Target, a DUF4169 family protein from Vibrio: MPKDRNLVNFSEEYELNNRLKRNNKRQTEENRQKLKNIGDKAKKQLNKTRLTHEELDNAIERNQDKLD

Starting antibody Fv (heavy chain H: and light chain L:, each numbered sequentially): VH: QVQLQQSGAELVKPGASVKLSCKASGYPLTSNLIQWVKQRPGQGLEWIGEINLKYGLANYNQKFKGKATLTVDTSSSTAYMQLSSLTSEDSAVYYCANFSVAPAYWGQGTTLTVSS VL: DVVMTQTPLSLPVSLGDQASISCRSSQSLIDDQGDNYLHWYLQKPGQSPKLLIYKASNRASGVPDRFSGSGSGTDFTLKISRVEAEDLGVYFCSQTEELPYTFGGGTKLEIK

Predicted complex (target, then binder):
């Protein structure tokens, strides 16, 4: 299936690291797992199966205190 | 230190629209999310929604969809809330705030009076 | 929506008394890391809300140590060990675990 470049692929480590870097968070395995959890919660809150990068960035900003 | 400066009091007629502003200064913000809260006597506090000052993406309390429209001017770090089809139920103090993470910052509030 | 229920609605005290305010949520406010996203504010007459306690038990910067928060899950308490005149006003809890964010109905702390 064609990639939608506006949607986050949570299985790709480099995509998680890019979001962490963009938000001034450390690119660690712990933070990547926390980011997956933040993403899962945001999907439920928005009633979506996928998130856009902006939707994930908003979720990161709501949850900044959870990331190192 | 961060300050949120809100626009002045408004007196408007039923059926009109009004646009309230909230200017953020004193960078850096801990979060780009600006919250909007309604306070009426006897009704307590209600979260209207939030908007990202950087990206302009808004989330709304379902109760306020169709009533409130949130926008931003990223160049001036100003958030706006437009309230449409005003009724007496919209008379309240409206706050903008940044409180998704500590420390919390609240604007001084804008009093809206809807009167015929 | 998460319903936040505060008791009492009004709390008359004498200066120097201990005060205790309860906040109860309709669902757990614990996140996946064990933090409780329950916060306490004071709103003095004519002023904006001011954060006192965040994540149930953490005092915000500049808040005197006579304020303490406790509780977990659905039941939370704010205590003031020795009430001073500057503490008078309306206290409310808020939750930021779920959207929409919701607030308690408030507790007015006043001198009897």
């Amino acid at each position: 299936m064609p990639k939608d470049r506006n949607l986050v692929n949570f299985s790709e480590e480099y995509e998680l690291n890019n979001r962490l870097k963009r938000n001034n968070k450390r690119q660690t395995e712990e933070n990547r797992q926390k980011l997956k959890n933040i993403g899962d919660k945001a999907k439920k809150q928005l009633n979506k199966t996928r998130l856009t990068h902006e939707e994930l960035d908003n979720a990161i900003e709501r949850n900044q205190d959870k990331l190192d | 230190q961060v300050q949120l400066q809100q626009s002045g009091a408004e007196l408007v007629k039923p059926g009109a629209s009004v646009k309230l502003s909230c200017k953020a200064s004193g960078y850096p913000l801990t979060s780009n999310l600006i919250q909007w809260v309604k306070q009426r006597p006897g009704q307590g506090l209600e979260w209207i929604g939030e908007i990202n000052l950087k990206y302009g993406l808004a989330n709304y309390n379902q109760k306020f969809k169709g009533k409130a429209t949130l926008t931003v001017d990223t160049s001036s770090s100003t958030a706006y809330m437009q309230l449409s089809s005003l009724t007496s139920e919209d008379s309240a103090v409206y706050y903008c705030a940044n409180f998704s993470v500590a420390p919390a910052y609240w604007g001084q509030g804008t009093t809206l009076t809807v009167s015929s | 929506d998460v319903v936040m229920t505060q008791t009492p609605l009004s709390l008359p005290v004498s200066l120097g008394d201990q005060a205790s305010i309860s906040c109860r949520s309709s669902q757990s406010l614990i996140d996946d890391q064990g933090d409780n996203y329950l916060h306490w504010y004071l709103q003095k007459p004519g002023q904006s809300p001011k954060l006192l306690i965040y994540k149930a038990s953490n005092r915000a910067s500049g808040v005197p140590d006579r304020f303490s928060g406790s509780g977990s899950g659905t039941d939370f308490t704010l205590k003031i060990s020795r009430v001073e005149a500057e503490d008078l006003g309306v206290y409310f809890c808020s939750q930021t675990e779920e959207l929409p964010y919701t607030f308690g109905g408030g507790t007015k702390l006043e001198i009897k």

All structures and binding effects here are computed, and none is measured.

The first mutant changes H:Asn32 to Gln, H:Lys54 to Gln and H:Tyr55 to Glu. H:Asn32 hydrogen-bonds to target Glu61, H:Lys54 has no lasting contact, and H:Tyr55 hydrogen-bonds to target Arg22 and Asp57. Relative to the starting design, our current lead, it is predicted to bind worse. H:Glu55 pairs with Arg22 but sits near Asp57, where it may be repelled, and H:Gln32 loses the side-chain bond to Glu61.

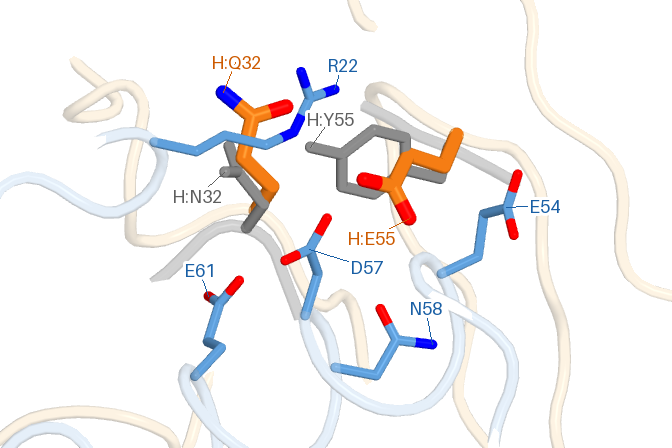
H:Tyr55 to Glu and H:Asn32 to Gln by target Arg22, Asp57 and Glu61, with old side chains gray, new ones orange and target residues blue. Dashes in these pictures mark polar contacts in a single prediction; only those that persist from model to model count as bonds in the text.

The next edits are H:Leu57 to Gln and L:Glu98 to Tyr. The leucine lies against target Glu54, Glu55 and Asn58, while L:Glu98 grazes target Gln45. The predicted effect on affinity is detrimental. H:Gln57 loses Glu55, perhaps because a polar amide covers this helix surface less well. L:Tyr98 stays peripheral, but neighbouring L:Glu97 loses its backbone bond to target Lys41.

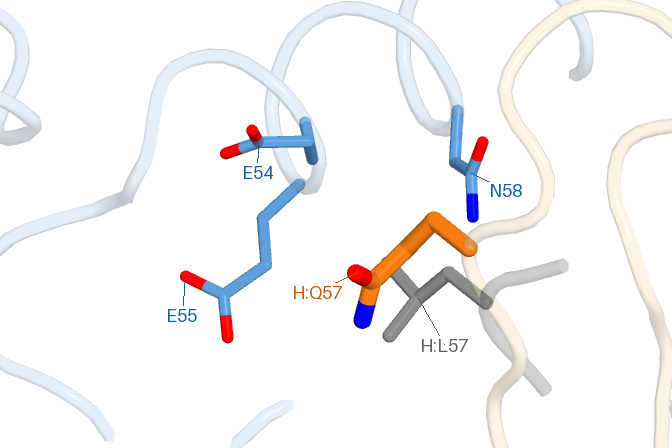
H:Leu57 to Gln by target Glu54, Glu55 and Asn58.

Another mutant takes L:Gln33 to Glu and L:Glu97 to His. The glutamine rests on target Lys34 and Lys66, and the glutamate forms a salt bridge with Lys41. The models suggest no real difference in affinity. L:Glu33 bridges to Lys34 and Lys66, while L:His97 gives up Lys41 for a backbone bond to Gln45. Gains and losses may cancel, and the lead stays.

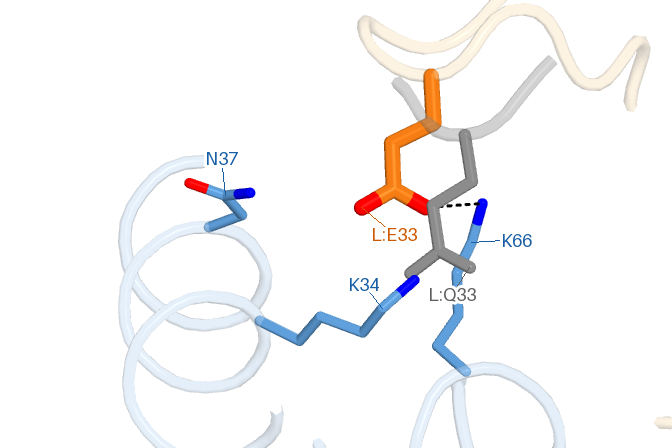
L:Gln33 to Glu by target Lys34, Asn37 and Lys66.

Next come H:Thr30 to Ala, H:Ser31 to Phe and H:Val101 to Leu. The threonine backbone bonds to target Gln64, the serine skims Glu61 and Gln64, and the valine touches target Asp65. Against the current lead, weaker binding is predicted. H:Ala30 keeps the backbone bond, H:Phe31 makes one to Glu61, and H:Leu101 adds contact with Gln64. However, H:Asn32 loses its side-chain hold on Glu61, possibly displaced by its bulky new neighbour.

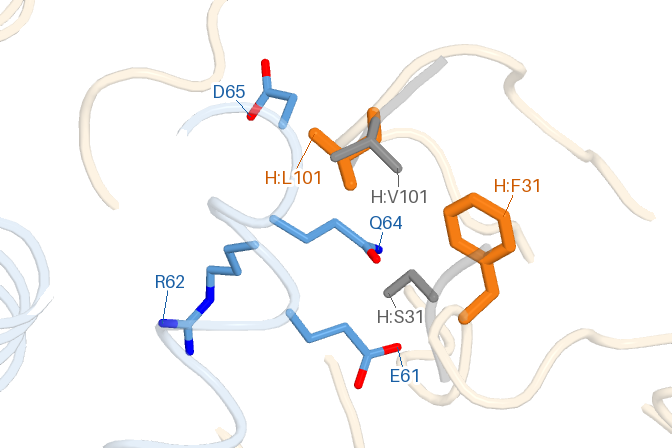
H:Val101 to Leu and H:Ser31 to Phe by target Glu61, Gln64 and Asp65.

The following mutant combines H:Tyr55 to Phe, H:Ser100 to Asn and L:Glu97 to Ile. The tyrosine bonds to Arg22 and Asp57, the serine brushes target Glu61 and Arg62, and the glutamate pairs with Lys41. The expected effect on affinity is detrimental. H:Phe55 keeps the ring contacts without the hydrogen bonds, H:Asn100 has no stable partner, and L:Ile97 cannot form the salt bridge. These lost polar interactions may together explain the drop.

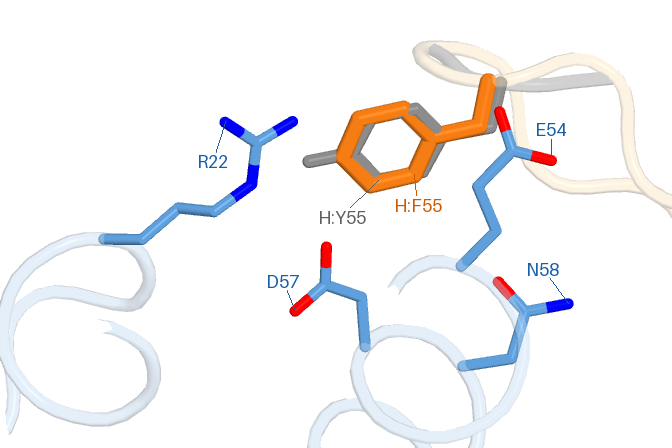
H:Tyr55 to Phe by target Arg22, Glu54 and Asp57.

Two light-chain edits follow, L:Tyr37 to Arg and L:Tyr101 to Trp. L:Tyr37 hydrogen-bonds to Asp65 and lies against Lys66, while L:Tyr101 only just reaches Arg62. The prediction is a gain in affinity, and this mutant becomes the current lead. L:Arg37 forms a salt bridge with Asp65, and the larger ring of L:Trp101 settles against Arg62. Either could drive the gain. The new arginine is close to the positive Lys66, but L:Asp32 now pairs with that lysine, which may offset the repulsion.

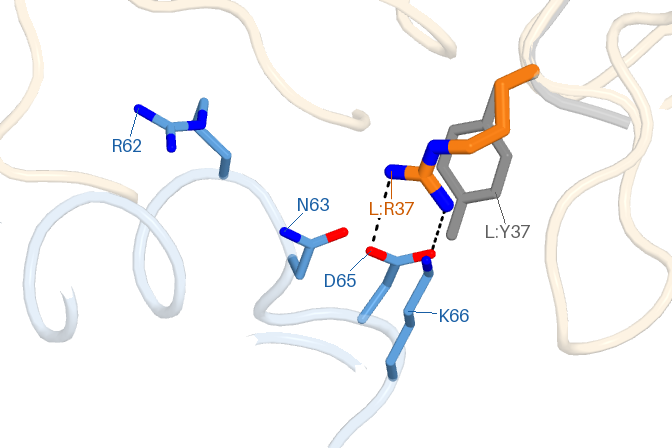
L:Tyr37 to Arg by target Arg62, Asp65 and Lys66.

On this background, a mutant changes L:Gln33 to Met and L:Asp35 to Asn. The glutamine now bonds to the Lys66 backbone, and the aspartate sits near the like-charged Asp65. It is predicted to bind about as well as the current lead, which stays. L:Met33 lies against Lys34 and Lys66 without the hydrogen bond, and L:Asn35 removes the like-charge pairing without finding a partner. The exchange appears roughly even.

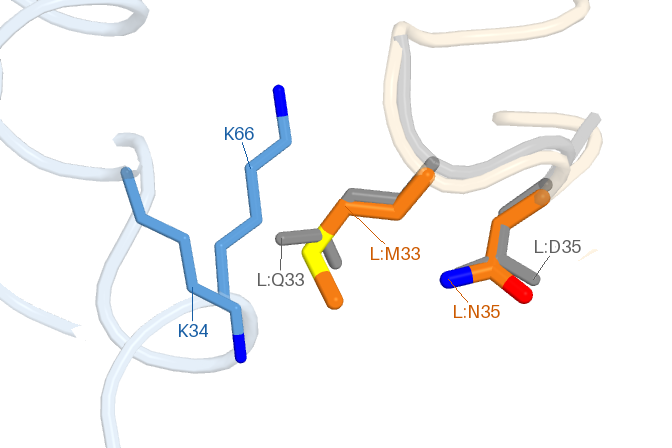
L:Gln33 to Met and L:Asp35 to Asn by target Lys34 and Lys66.

The next set is H:Ser31 to Val, H:Leu57 to Tyr and H:Val101 to Arg. In the lead, the serine hydrogen-bonds to Glu61, the leucine covers Glu54 and Glu55, and the valine grazes Asp65. The computed effect on affinity is unfavorable. H:Tyr57 gains a bond to Glu55, and H:Arg101 meets Gln64 without bridging to Asp65. H:Val31 loses Glu61, and the backbone bonds of H:Thr30 and H:Asn32 also disappear. Loosening this first heavy-chain loop may outweigh the additions.

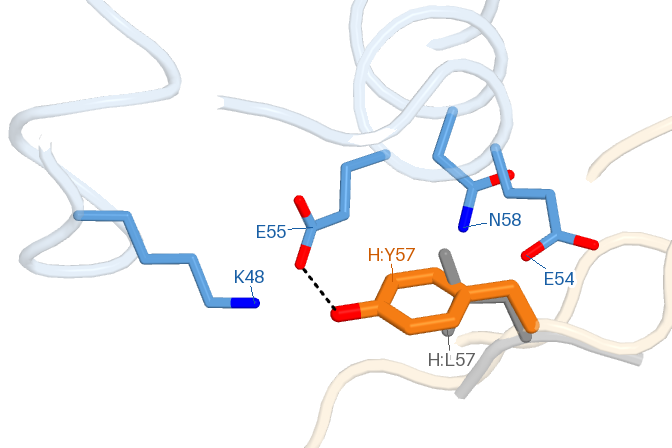
H:Leu57 to Tyr by target Glu54, Glu55 and Asn58.

Another mutant carries H:Leu33 to Arg, H:Asn52 to Ile and L:Arg37 to Gly. The leucine rests on Asn58 and Glu61, the asparagine hydrogen-bonds to Asn58, and the arginine pairs with Asp65. The models point to a large loss in affinity. They yield no reliable bound structure, so the new contacts are unknown. Removing two polar anchors while placing a charge in a packed position is a plausible cause.

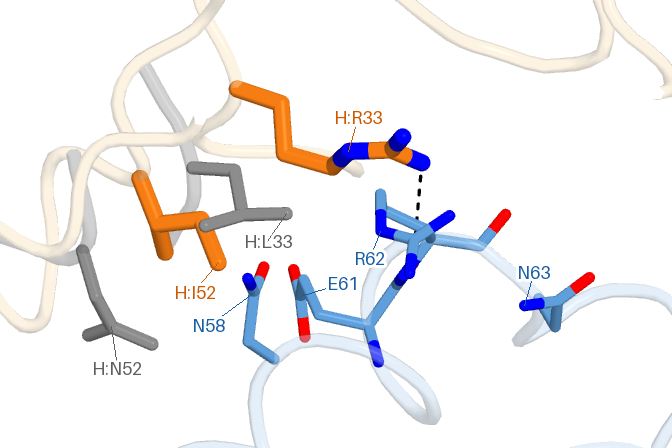
H:Leu33 to Arg and H:Asn52 to Ile by target Asn58, Glu61 and Arg62.

Next are H:Leu33 to Pro, H:Asn59 to Gly and L:Asp31 to Tyr. The leucine touches Asn58 and Glu61, the asparagine skims target Leu46 and Arg62, and the aspartate bridges to Lys66. Relative to the current lead, predicted binding is far worse. Again the complex cannot be modelled with confidence. Proline and glycine could disturb the backbone and tyrosine removes a charge partner, but their shares cannot be separated.

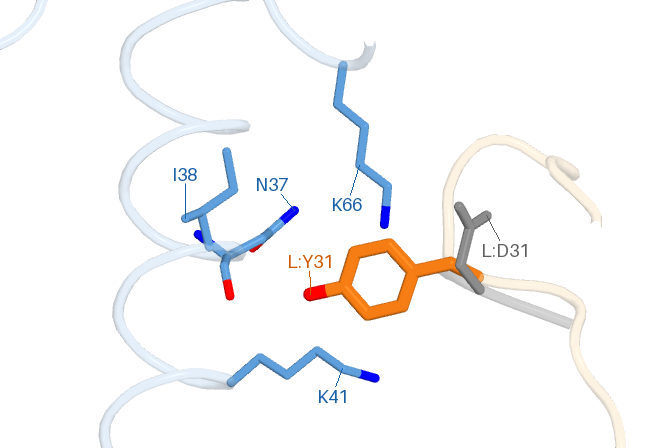
L:Asp31 to Tyr by target Asn37, Lys41 and Lys66.

The following pair is H:Tyr55 to Leu and L:Glu97 to Asp. Here the tyrosine bonds to Arg22 and rests on Glu54 and Asp57, while the glutamate engages Lys41 and Gln45. No real effect on affinity is expected, and the lead stays. L:Asp97 preserves the Lys41 salt bridge, whereas H:Leu55 makes only glancing contact. This suggests that the tyrosine is dispensable in this background.

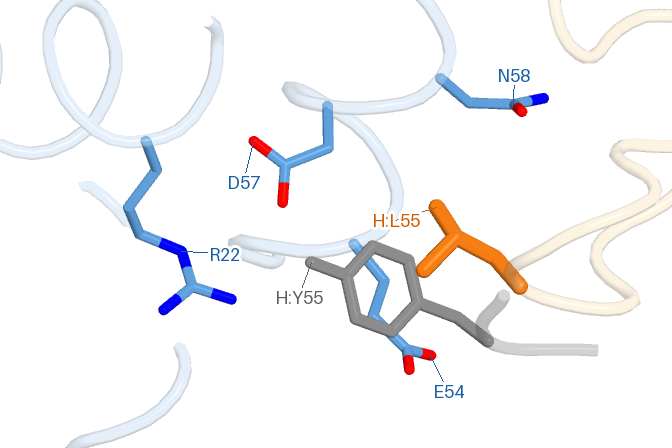
H:Tyr55 to Leu by target Arg22, Glu54 and Asp57.

A further mutant changes H:Ser31 to Asn and L:Leu99 to Asp. The serine bonds to the Glu61 side chain, and the leucine lies against Gln45. The models indicate a gain in affinity, making this the current lead. H:Asn31 bonds to the Glu61 backbone, and L:Asp99 forms a salt bridge with Arg62, which H:Leu33 and H:Phe99 now also touch. Enclosing that arginine with an acid and nonpolar side chains may help, although H:Asn31 could share the credit.

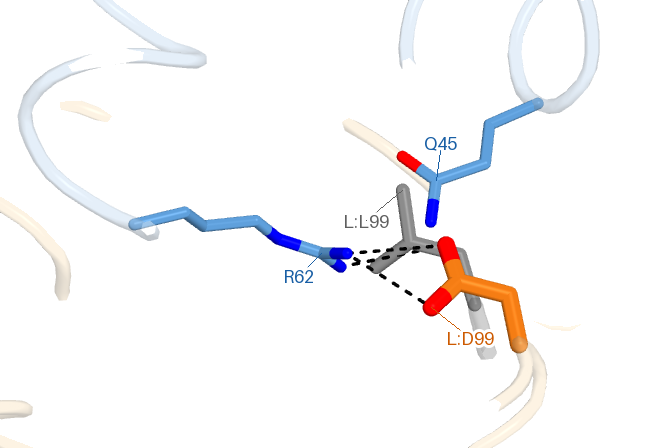
L:Leu99 to Asp by target Gln45 and Arg62.

Next come H:Leu33 to Met, H:Tyr55 to Ser and H:Ser100 to His. The leucine touches Glu61 and Arg62, the tyrosine rests on Glu54 and bonds to Asp57, and the serine has no lasting contact. This mutant is predicted to bind better than the current lead and replaces it. H:Met33 spans Asn58 and Glu61, H:Ser55 just brushes the target, and H:His100 has no partner. H:Asn31 gains a bond to the Glu61 side chain, and H:Leu57 recovers a backbone bond to Asn58. A flexible methionine and less bulk at H:55 may let these loops seat better.

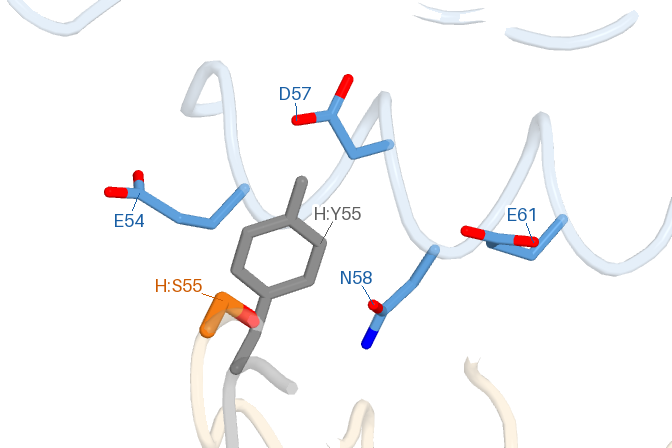
H:Tyr55 to Ser by target Glu54, Asp57 and Asn58.

The next mutant takes H:Asn32 to Pro, H:Ser55 to Tyr and L:Asp99 to Leu. The asparagine bonds to Glu61 through both backbone and side chain, the serine grazes Glu54 and Asn58, and the aspartate pairs with Arg62. The predicted effect on affinity is strongly detrimental. H:Tyr55 regains its Asp57 bond, but L:Leu99 trades the salt bridge for contact with Gln45. H:Pro32 has no hydrogen to donate to Glu61, and H:Asn31 also loses its side-chain bond there. These losses probably dominate.

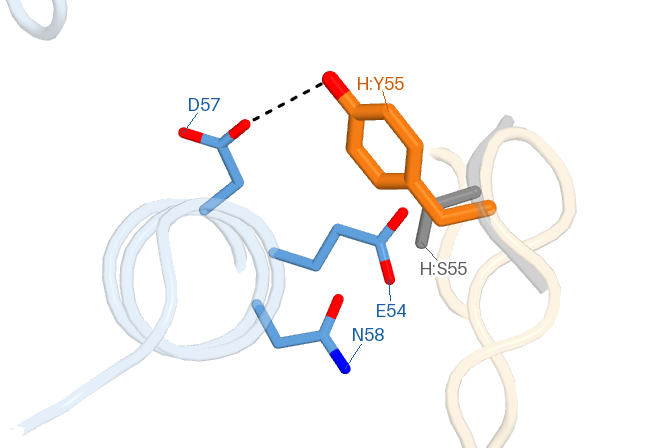
H:Ser55 to Tyr by target Glu54, Asp57 and Asn58.

A related mutant makes only H:Asn32 to Pro and L:Asp99 to Leu, at the positions holding Glu61 and Arg62. The prediction is a loss in affinity against the current lead, though smaller than the preceding one. The same hydrogen bonds and salt bridge disappear, probably accounting for the drop. The two mutants differ only at H:55, so serine appears preferable to tyrosine in this setting, despite touching less of the target.

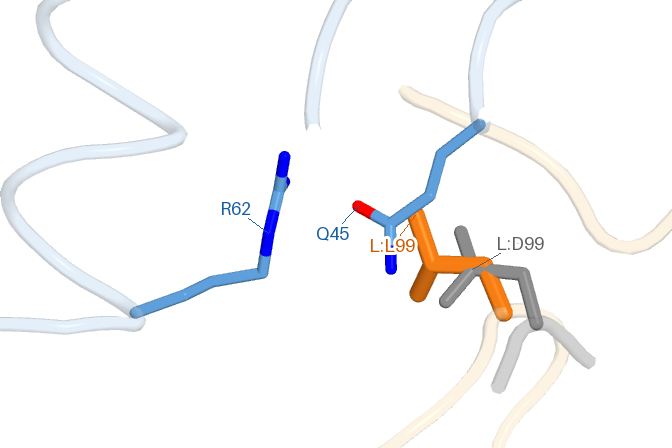
L:Asp99 to Leu by target Gln45 and Arg62.

The best design overall carries H:Ser31 to Asn, H:Leu33 to Met, H:Tyr55 to Ser, H:Ser100 to His, L:Tyr37 to Arg, L:Leu99 to Asp and L:Tyr101 to Trp. Its interface is modelled with confidence, and it is predicted to bind far better than the start.

Final sequence: VH: QVQLQQSGAELVKPGASVKLSCKASGYPLTNNMIQWVKQRPGQGLEWIGEINLKSGLANYNQKFKGKATLTVDTSSSTAYMQLSSLTSEDSAVYYCANFHVAPAYWGQGTTLTVSS VL: DVVMTQTPLSLPVSLGDQASISCRSSQSLIDDQGDNRLHWYLQKPGQSPKLLIYKASNRASGVPDRFSGSGSGTDFTLKISRVEAEDLGVYFCSQTEEDPWTFGGGTKLEIK

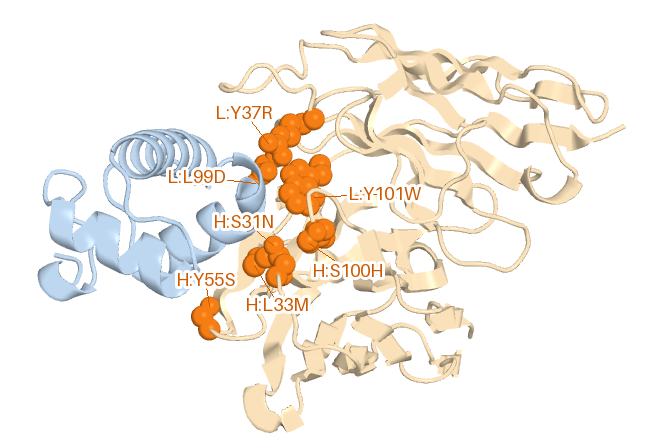
The whole final complex, with the target pale blue, the binder pale orange and side chains that differ from the start as orange spheres.

The predictions favor a binder centred on the target's helical stretch from Asn58 to Lys66. Glu61 suits compact hydrogen-bond donors, as with asparagine at H:31 and H:32. Asn58 takes a bond from H:Asn52 and packing from H:Met33, with H:Leu57 covering nearby Glu54 and Glu55. Arg62 suits acids at H:50 and L:99 alongside the aromatic H:Phe99 and L:Trp101. Asp65 pairs with the basic L:Arg37 and L:Lys55, Lys66 with aspartates at L:31 and L:32, and the outlying Lys41 with either acid at L:97. L:33 appears tolerant, and a small residue seems to suffice at H:55.

The predictions disfavor designs with proline at H:32 or H:33, hydrophobic residues at H:31, an acid beside target Asp57, or added bulk that costs the hydrogen bonds to Glu61. Because the edits come in groups, these preferences are inferred from combinations.